# Designing a minibinder against an Immunity protein 35 domain

The target is an Immunity protein 35 domain-containing protein from Pseudonocardiaceae.

Target sequence, possibly one domain of the full protein: MLDELRTVLLDAAEDDWVYFAELESMILEITGSSDDLLRRAGEAAVQFVRDGTIIPGTLTETHGFTPWPTTPDESADRIHHEVTTMIRHGQDPLPGQICWFDIPDQTPE

Starting minibinder sequence: SFSEELKKIIEDMIRAFVVYRSKQLGLSEELAERLIDFFFQLALATGDALGTFPLAKAVFKKLRQ

Modelled complex:
Amino acid sequence: MLDELRTVLLDAAEDDWVYFAELESMILEITGSSDDLLRRAGEAAVQFVRDGTIIPGTLTETHGFTPWPTTPDESADRIHHEVTTMIRHGQDPLPGQICWFDIPDQTPE
Amino acid sequence: SFSEELKKIIEDMIRAFVVYRSKQLGLSEELAERLIDFFFQLALATGDALGTFPLAKAVFKKLRQ
Repeated sequence: MLDELRTVLLDAAEDDWVYFAELESMILEITGSSDDLLRRAGEAAVQFVRDGTIIPGTLTETHGFTPWPTTPDESADRIHHEVTTMIRHGQDPLPGQICWFDIPDQTPE
Repeated sequence: SFSEELKKIIEDMIRAFVVYRSKQLGLSEELAERLIDFFFQLALATGDALGTFPLAKAVFKKLRQ
């Protein structure tokens, strides 16, 4: 369920950056099913990026999390394309492949 | 086991995370390099890069406290 996944994802992102493949583990824990994990993670990530729940980016030594320079819709399309390509090739993402995620609103307290 | 290309990808991701978090906490470059080596060797020994990153996140969470 997307609402449960959103809650688990935001809780995890509060502690530290979340890599894309962690969504697969979260979906497995929530649903108890390993069916189509990569496709389901991709669909959820696309929805959450488009609706502003999370920001996709990369992780660097010098700046830490660095958002992709693209709009939410462009970023969601990129995630969809990369996920679709991996599914077609029978691949699964390693940590850091596709993207990392951070939350857009970092409350100072 | 991982190919040499995959080992490089894994090491680069571990390095990016550890170097930034170590700088954030003021840890020495020497300690940061030892942590990178530790997590990289653990990923190689277990064949589990996905399990290594949650451990690294937990270690740095404890160090922040």

Every structure and binding effect described here is inferred by computation, and none has been measured.

1. What does alanine in place of Ser22 do in the binder's first helix? The starting design, our first incumbent, has no reliably modelled position on the target, so the serine has no contacts to report. Predicted binding is unchanged, and the starting design stays. The variant cannot be placed reliably either. Alanine generally suits a helix, but any such benefit seems too small to settle the complex.

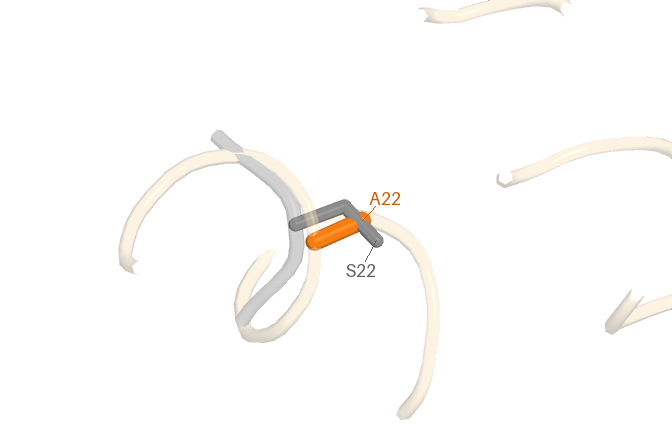
Alanine in place of binder Ser22, with the old side chain gray and the new one orange; target residues, blue in these close-ups, are too distant to appear here. These views use one predicted model apiece and draw its polar contacts as dashes; the text counts only contacts that most of the models share.

2. Does arginine in place of Lys61, in the binder's third helix, make a difference? The lysine's partners, if any, are unknown at this stage. The variant scores about level with the incumbent and is set aside. How the two proteins meet remains uncertain, and exchanging one long, positive side chain for another probably changes too little to resolve it.

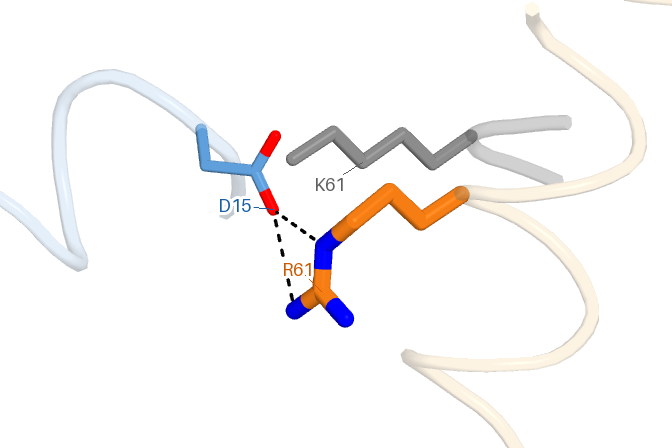
Arginine in place of binder Lys61, shown with target Asp15.

3. What about aspartate in place of Pro54, also in the third helix? No contacts can be assigned to the proline. Predicted binding is improved, and this variant becomes the incumbent. The binder now has a credible position on the target, in which Asp54 hydrogen bonds to target Tyr19, though it also lies near the like charge of target Glu22. Proline lacks the backbone amide hydrogen that a regular helix uses, so the gain may owe more to removing proline than to adding aspartate.

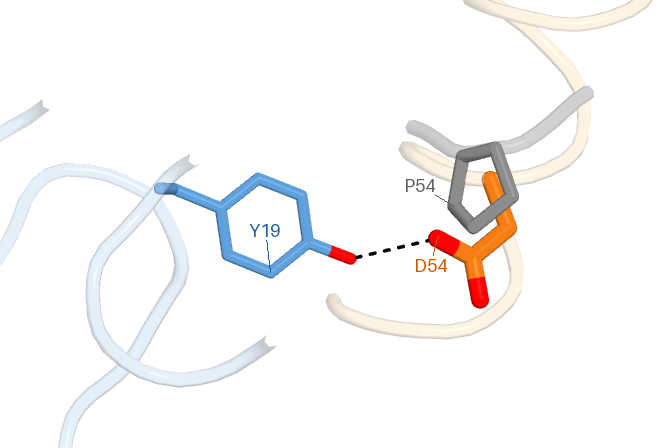
Aspartate in place of binder Pro54, shown with target Tyr19.

4. How does the first helix take methionine in place of Ala16? The alanine rests against target Leu59 and Thr60. Computed binding goes down, so alanine stays. With methionine, the model no longer places the binder with confidence. A likely reading is that the helix runs close to this target strand and leaves too little room for a long side chain.

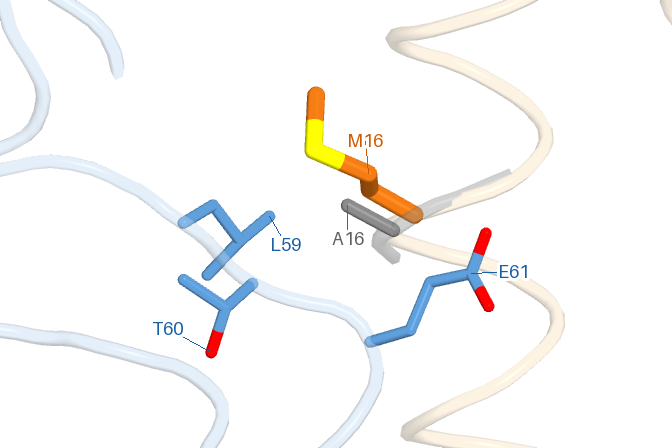
Methionine in place of binder Ala16, with target Leu59, Thr60 and Glu61.

5. What follows from valine in place of Leu50 in the third helix? The leucine touches target Tyr19, Ala21, Leu94 and Pro95, and its backbone hydrogen bonds to that tyrosine. The calculation has no clear preference, and leucine is retained. Valine still lies against target Tyr19 and Pro95 but makes none of the other contacts. This suggests that a smaller hydrophobic group covering those two rings does most of the job.

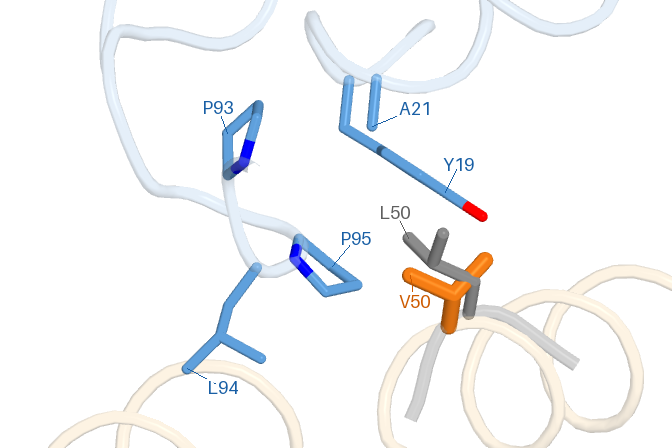
Valine in place of binder Leu50, among target Tyr19, Ala21, Pro93, Leu94 and Pro95.

6. Does serine in place of Asp54 alter the picture? This third-helix aspartate has a hydrogen bond to target Tyr19 and a negative neighbor in target Glu22. Predicted binding is essentially unchanged, and the incumbent keeps its aspartate. Serine only grazes the tyrosine. Losing the hydrogen bond may be offset by relief from charge repulsion, and the tie also fits the idea that step 3 mainly rid the helix of proline.

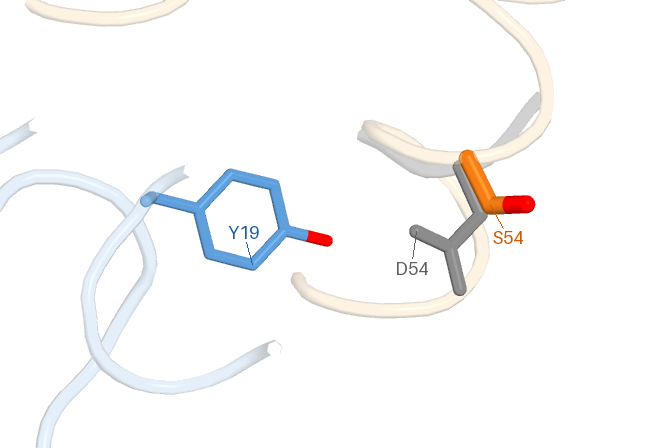
Serine in place of binder Asp54, shown with target Tyr19.

7. What happens with glutamine in place of Lys57? From the third helix, the lysine lies along target Asp16, hydrogen bonds to the backbone of target Trp17 and forms a salt bridge with target Glu22. The mutation is disfavored by the calculation and is dropped. No dependable arrangement of the complex remains. Glutamine is shorter and neutral, so it probably cannot stand in for a positive group reaching into this acidic patch.

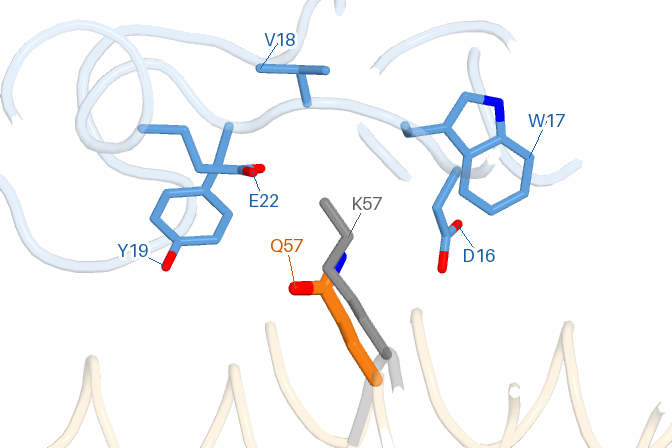
Glutamine in place of binder Lys57, with target Asp16, Trp17, Val18, Tyr19 and Glu22.

8. How does tyrosine in place of Ala49 fare? This third-helix alanine makes only light contact with target Leu94 and Pro95. The variant scores below the incumbent, which stays. Its placement on the target is too uncertain to assign new contacts. The ring may be too bulky to fit beside this target loop, since a light contact does not necessarily mean there is space to fill.

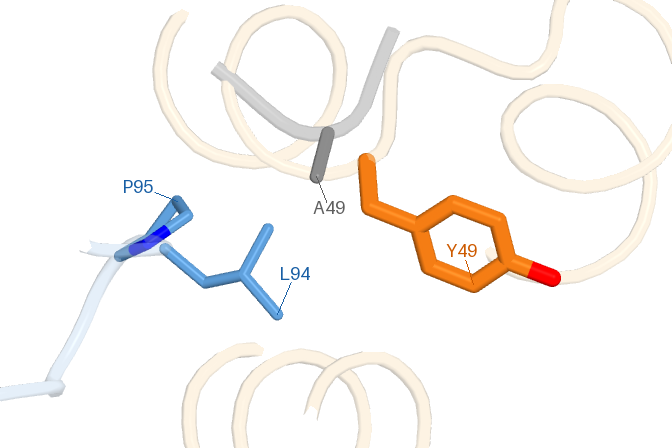
Tyrosine in place of binder Ala49, overlaid on the earlier design's pose beside target Leu94 and Pro95.

9. What does threonine in place of Ala16 do? The alanine's methyl group sits where the first helix meets target Leu59 and Thr60. Computed binding holds about steady, and alanine is kept. Threonine touches both residues and also target Glu61, while binder Phe17 loses its contact with target Trp17. The gain and loss may cancel, and the site appears to accept a modest increase in size more readily than a long methionine.

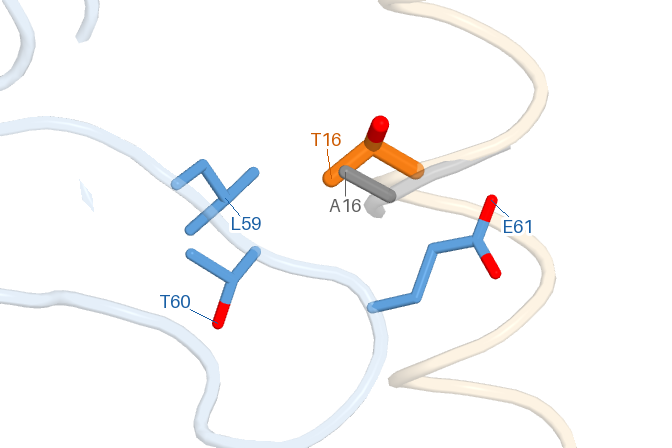
Threonine in place of binder Ala16, with target Leu59, Thr60 and Glu61.

10. Does tyrosine in place of Phe17, an addition of one hydroxyl group, matter? The phenylalanine extends from the first helix to target Asp16, Trp17 and Leu59. Predicted binding is greatly improved, making this the new incumbent. Tyrosine preserves those contacts and adds a hydrogen bond to target Asp16, while binder Ile9 comes to rest on target Gln97. The ring seems to be well placed already, so the hydroxyl can probably reach the carboxylate at no cost to packing.

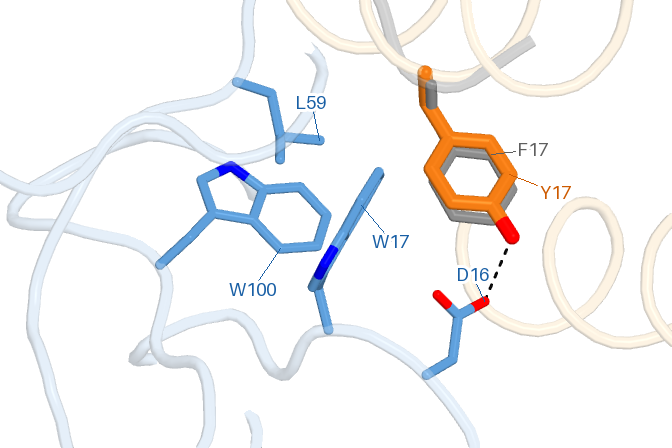
Tyrosine in place of binder Phe17, among target Asp16, Trp17, Leu59 and Trp100.

11. What is the effect of valine in place of Lys61? In the incumbent, this third-helix lysine leans on target Asp15 and forms a salt bridge with it. The two designs score about the same, so lysine stays. Valine touches target Asp16 instead, and binder Lys57 trades its packing against that aspartate for a salt bridge. Binder Ala16 also parts from target Leu59, as does binder Leu50 from target Ala21. The original salt bridge looks dispensable, perhaps because the new one compensates.

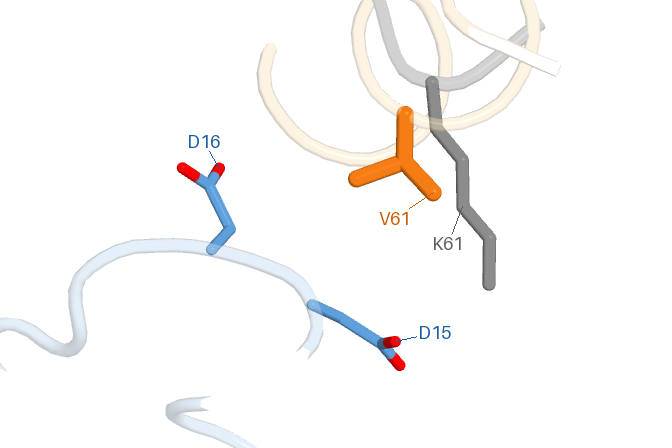
Valine in place of binder Lys61, with target Asp15 and Asp16.

12. How does the interface respond to tyrosine in place of Arg21? This first-helix arginine pairs with the negative charge of target Asp16 and lies against target Trp17. Predicted binding is reduced, and the mutation is discarded. Tyrosine hydrogen bonds to the aspartate and still touches the tryptophan, and binder Arg64 gains a salt bridge with target Asp15. However, binder Tyr17 loses contact with target Trp17, and binder Tyr20 with target Thr62. The rigid new ring may be unsettling its aromatic neighbors.

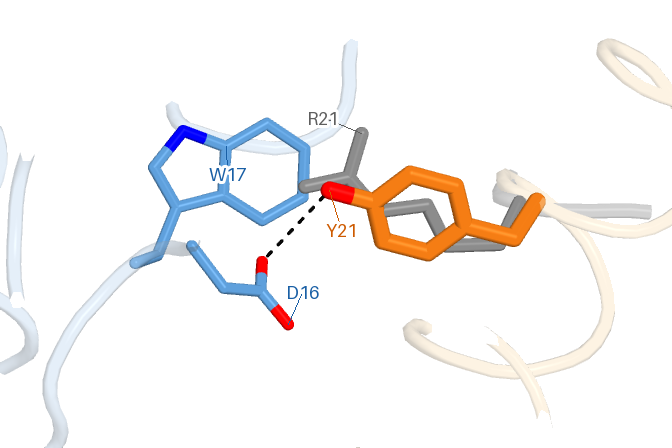
Tyrosine in place of binder Arg21, with target Asp16 and Trp17.

13. What comes of glutamine in place of Leu6, early in the first helix? The leucine makes a hydrophobic contact with target Leu94. Computed binding goes up, and the mutation is carried forward. Glutamine touches the same target leucine, which binder Ile9 now reaches as well. One possibility is that the unbranched stem of glutamine lets its neighbor move in while its polar tip faces water.

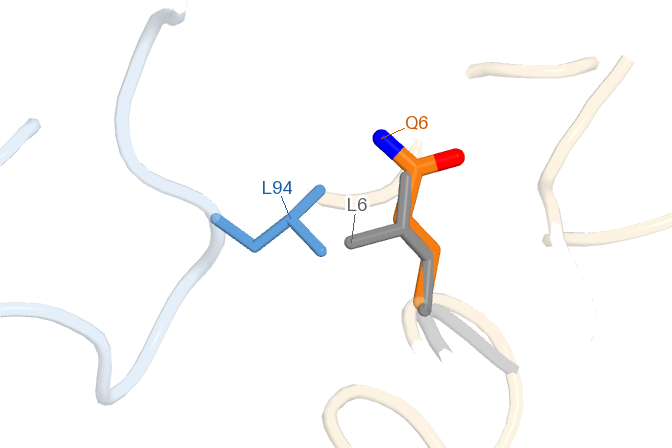
Glutamine in place of binder Leu6, beside target Leu94.

14. Does histidine in place of Lys23 shift the prediction? The lysine, late in the first helix, just brushes target Glu61 and Thr62. The mutation is neither favored nor disfavored, and the incumbent stands. Histidine makes no consistent contact with the target. The position probably lies at the rim of the interface, where neither side chain contributes much.

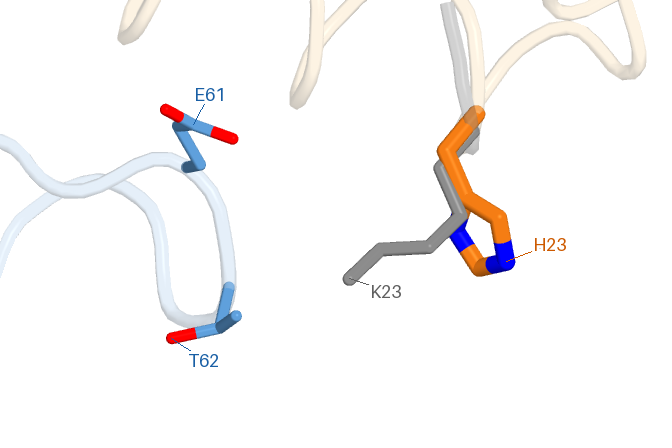
Histidine in place of binder Lys23, with target Glu61 and Thr62.

15. What does methionine in place of Phe53 bring to the third helix? The phenylalanine sits among the rings of target Tyr19, Pro95 and Trp100. This variant scores above the incumbent and replaces it. Methionine touches the same residues, so the contacts alone do not explain the gain. Its flexible chain may follow this hydrophobic surface more comfortably than a rigid ring can.

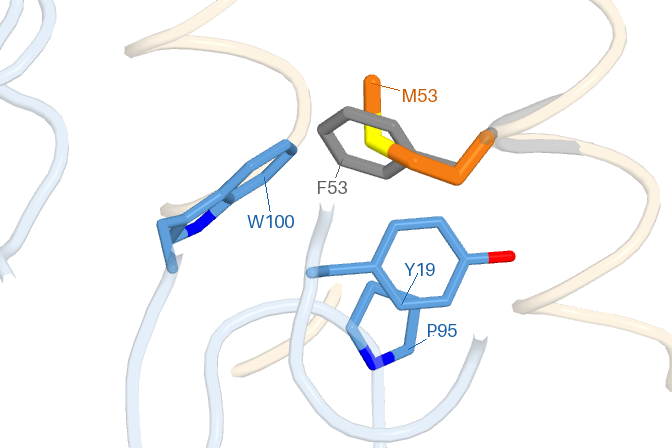
Methionine in place of binder Phe53, among target Tyr19, Pro95 and Trp100.

16. How does glutamine in place of Arg21 compare? The first-helix arginine still has its salt bridge to target Asp16 and its contact with target Trp17. Predicted binding is unchanged, and arginine remains. Glutamine only skims those two residues, so the arginine's interactions apparently add little overall. That supports the view that tyrosine's penalty in step 12 comes from disturbing its neighbors more than from losing a charge.

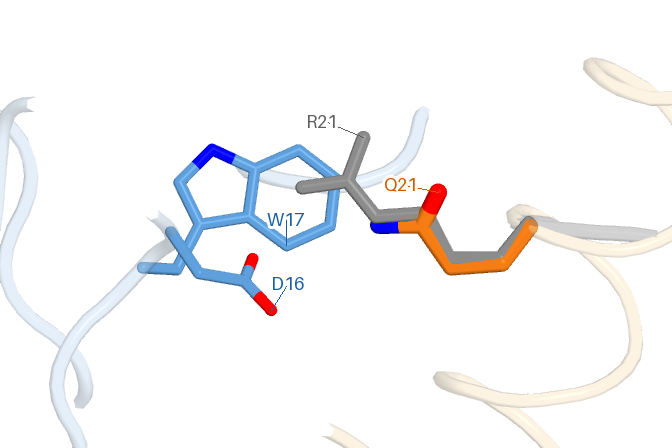
Glutamine in place of binder Arg21, with target Asp16 and Trp17.

17. What about isoleucine in place of Gln6? The glutamine reaches from the first helix to target Leu94. Computed binding goes down, so glutamine is retained. Isoleucine touches that leucine too, leaving the difference unexplained by contacts. Both leucine and isoleucine rank behind glutamine here, which hints that a branched hydrophobic side chain suits the position less well than a flexible, polar one.

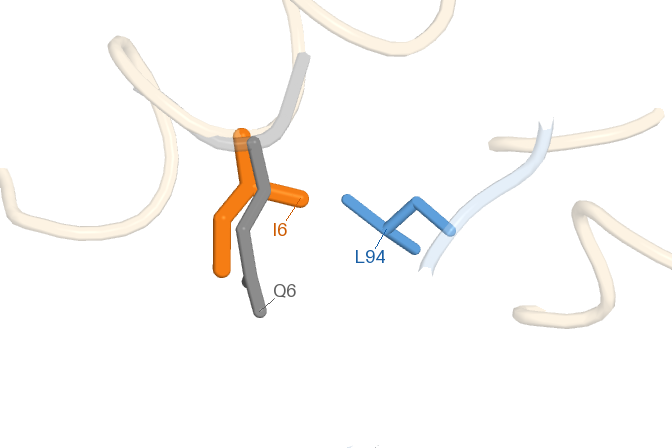
Isoleucine in place of binder Gln6, beside target Leu94.

18. What does glutamate in place of Lys57 do? This third-helix lysine contacts target Asp16, donates a hydrogen bond to the backbone of target Trp17 and pairs with target Glu22. The calculation disfavors the mutation, and lysine stays. Glutamate makes none of those interactions and puts a negative charge near both acidic residues, where it is probably repelled. Together with the neutral glutamine of step 7, this points to a need for positive charge here.

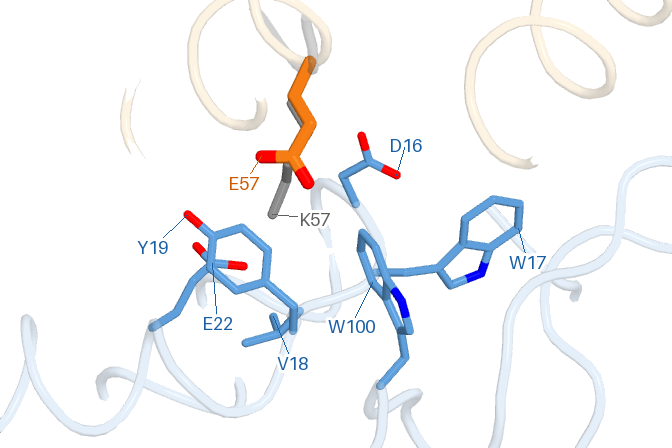
Glutamate in place of binder Lys57, with target Asp16, Trp17, Val18, Tyr19, Glu22 and Trp100.

19. How does threonine in place of Met13 play out? The methionine, midway along the first helix, lies against target Pro95, Gly96 and Trp100. Predicted binding is improved, and the variant becomes the incumbent. Threonine keeps these contacts despite its smaller size and adds a hydrogen bond to the backbone of target Pro95. The likely advantage is that its hydroxyl satisfies a backbone carbonyl while its methyl group maintains the packing.

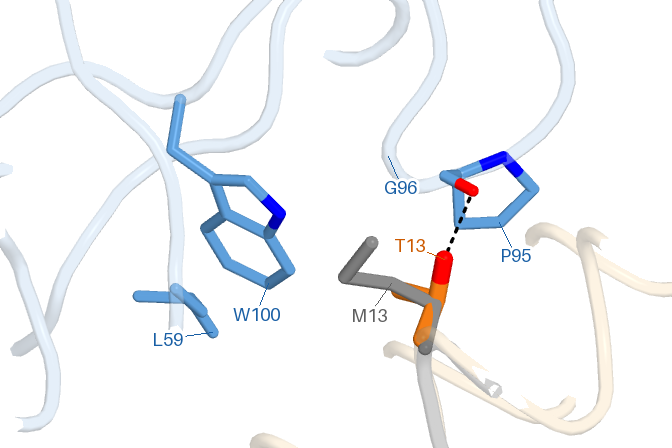
Threonine in place of binder Met13, with target Leu59, Pro95, Gly96 and Trp100.

The best design overall is the incumbent after step 19. It carries glutamine in place of Leu6, threonine in place of Met13, tyrosine in place of Phe17, methionine in place of Phe53 and aspartate in place of Pro54. Its predicted binding is far above that of the start, and its interface is modelled with confidence.

Final minibinder sequence: SFSEEQKKIIEDTIRAYVVYRSKQLGLSEELAERLIDFFFQLALATGDALGTMDLAKAVFKKLRQ

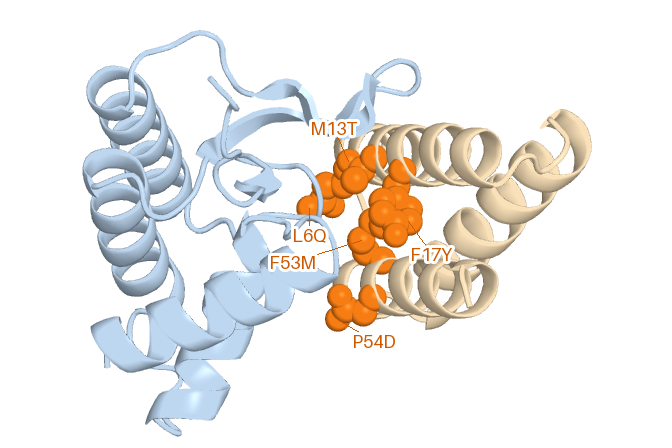
The whole final complex, with the target pale blue, the binder pale orange and the side chains that differ from the start as orange spheres.

What does this target want from a binder? The predictions favor two helices that cover the hydrophobic surface around target Trp17, Tyr19, Leu59, Leu94, Pro95 and Trp100 while meeting the polar groups nearby. On the binder's first helix, they favor tyrosine at position 17, hydrogen bonded to target Asp16, and threonine at 13, hydrogen bonded to the backbone of target Pro95. They also prefer a small residue at 16 and glutamine over branched hydrophobic residues at 6. Binder Tyr20 spans target Trp17 and the stretch from Glu61 to Gly64, and binder Phe2, Ile9 and Ile10 gather around target Leu94, though no step tests these positions directly.

On the third helix, the calculation favors lysine at 57 between target Asp16 and Glu22, a flexible methionine at 53, and either leucine or valine at 50. Aspartate and serine serve about equally at 54. The salt bridges from binder positions 21 and 61 appear optional, and position 23 seems to matter little. For predicted binding, the things to avoid are proline at 54, loss or reversal of the positive charge at 57, a long side chain at 16, and a bulky ring such as tyrosine at 21 or 49.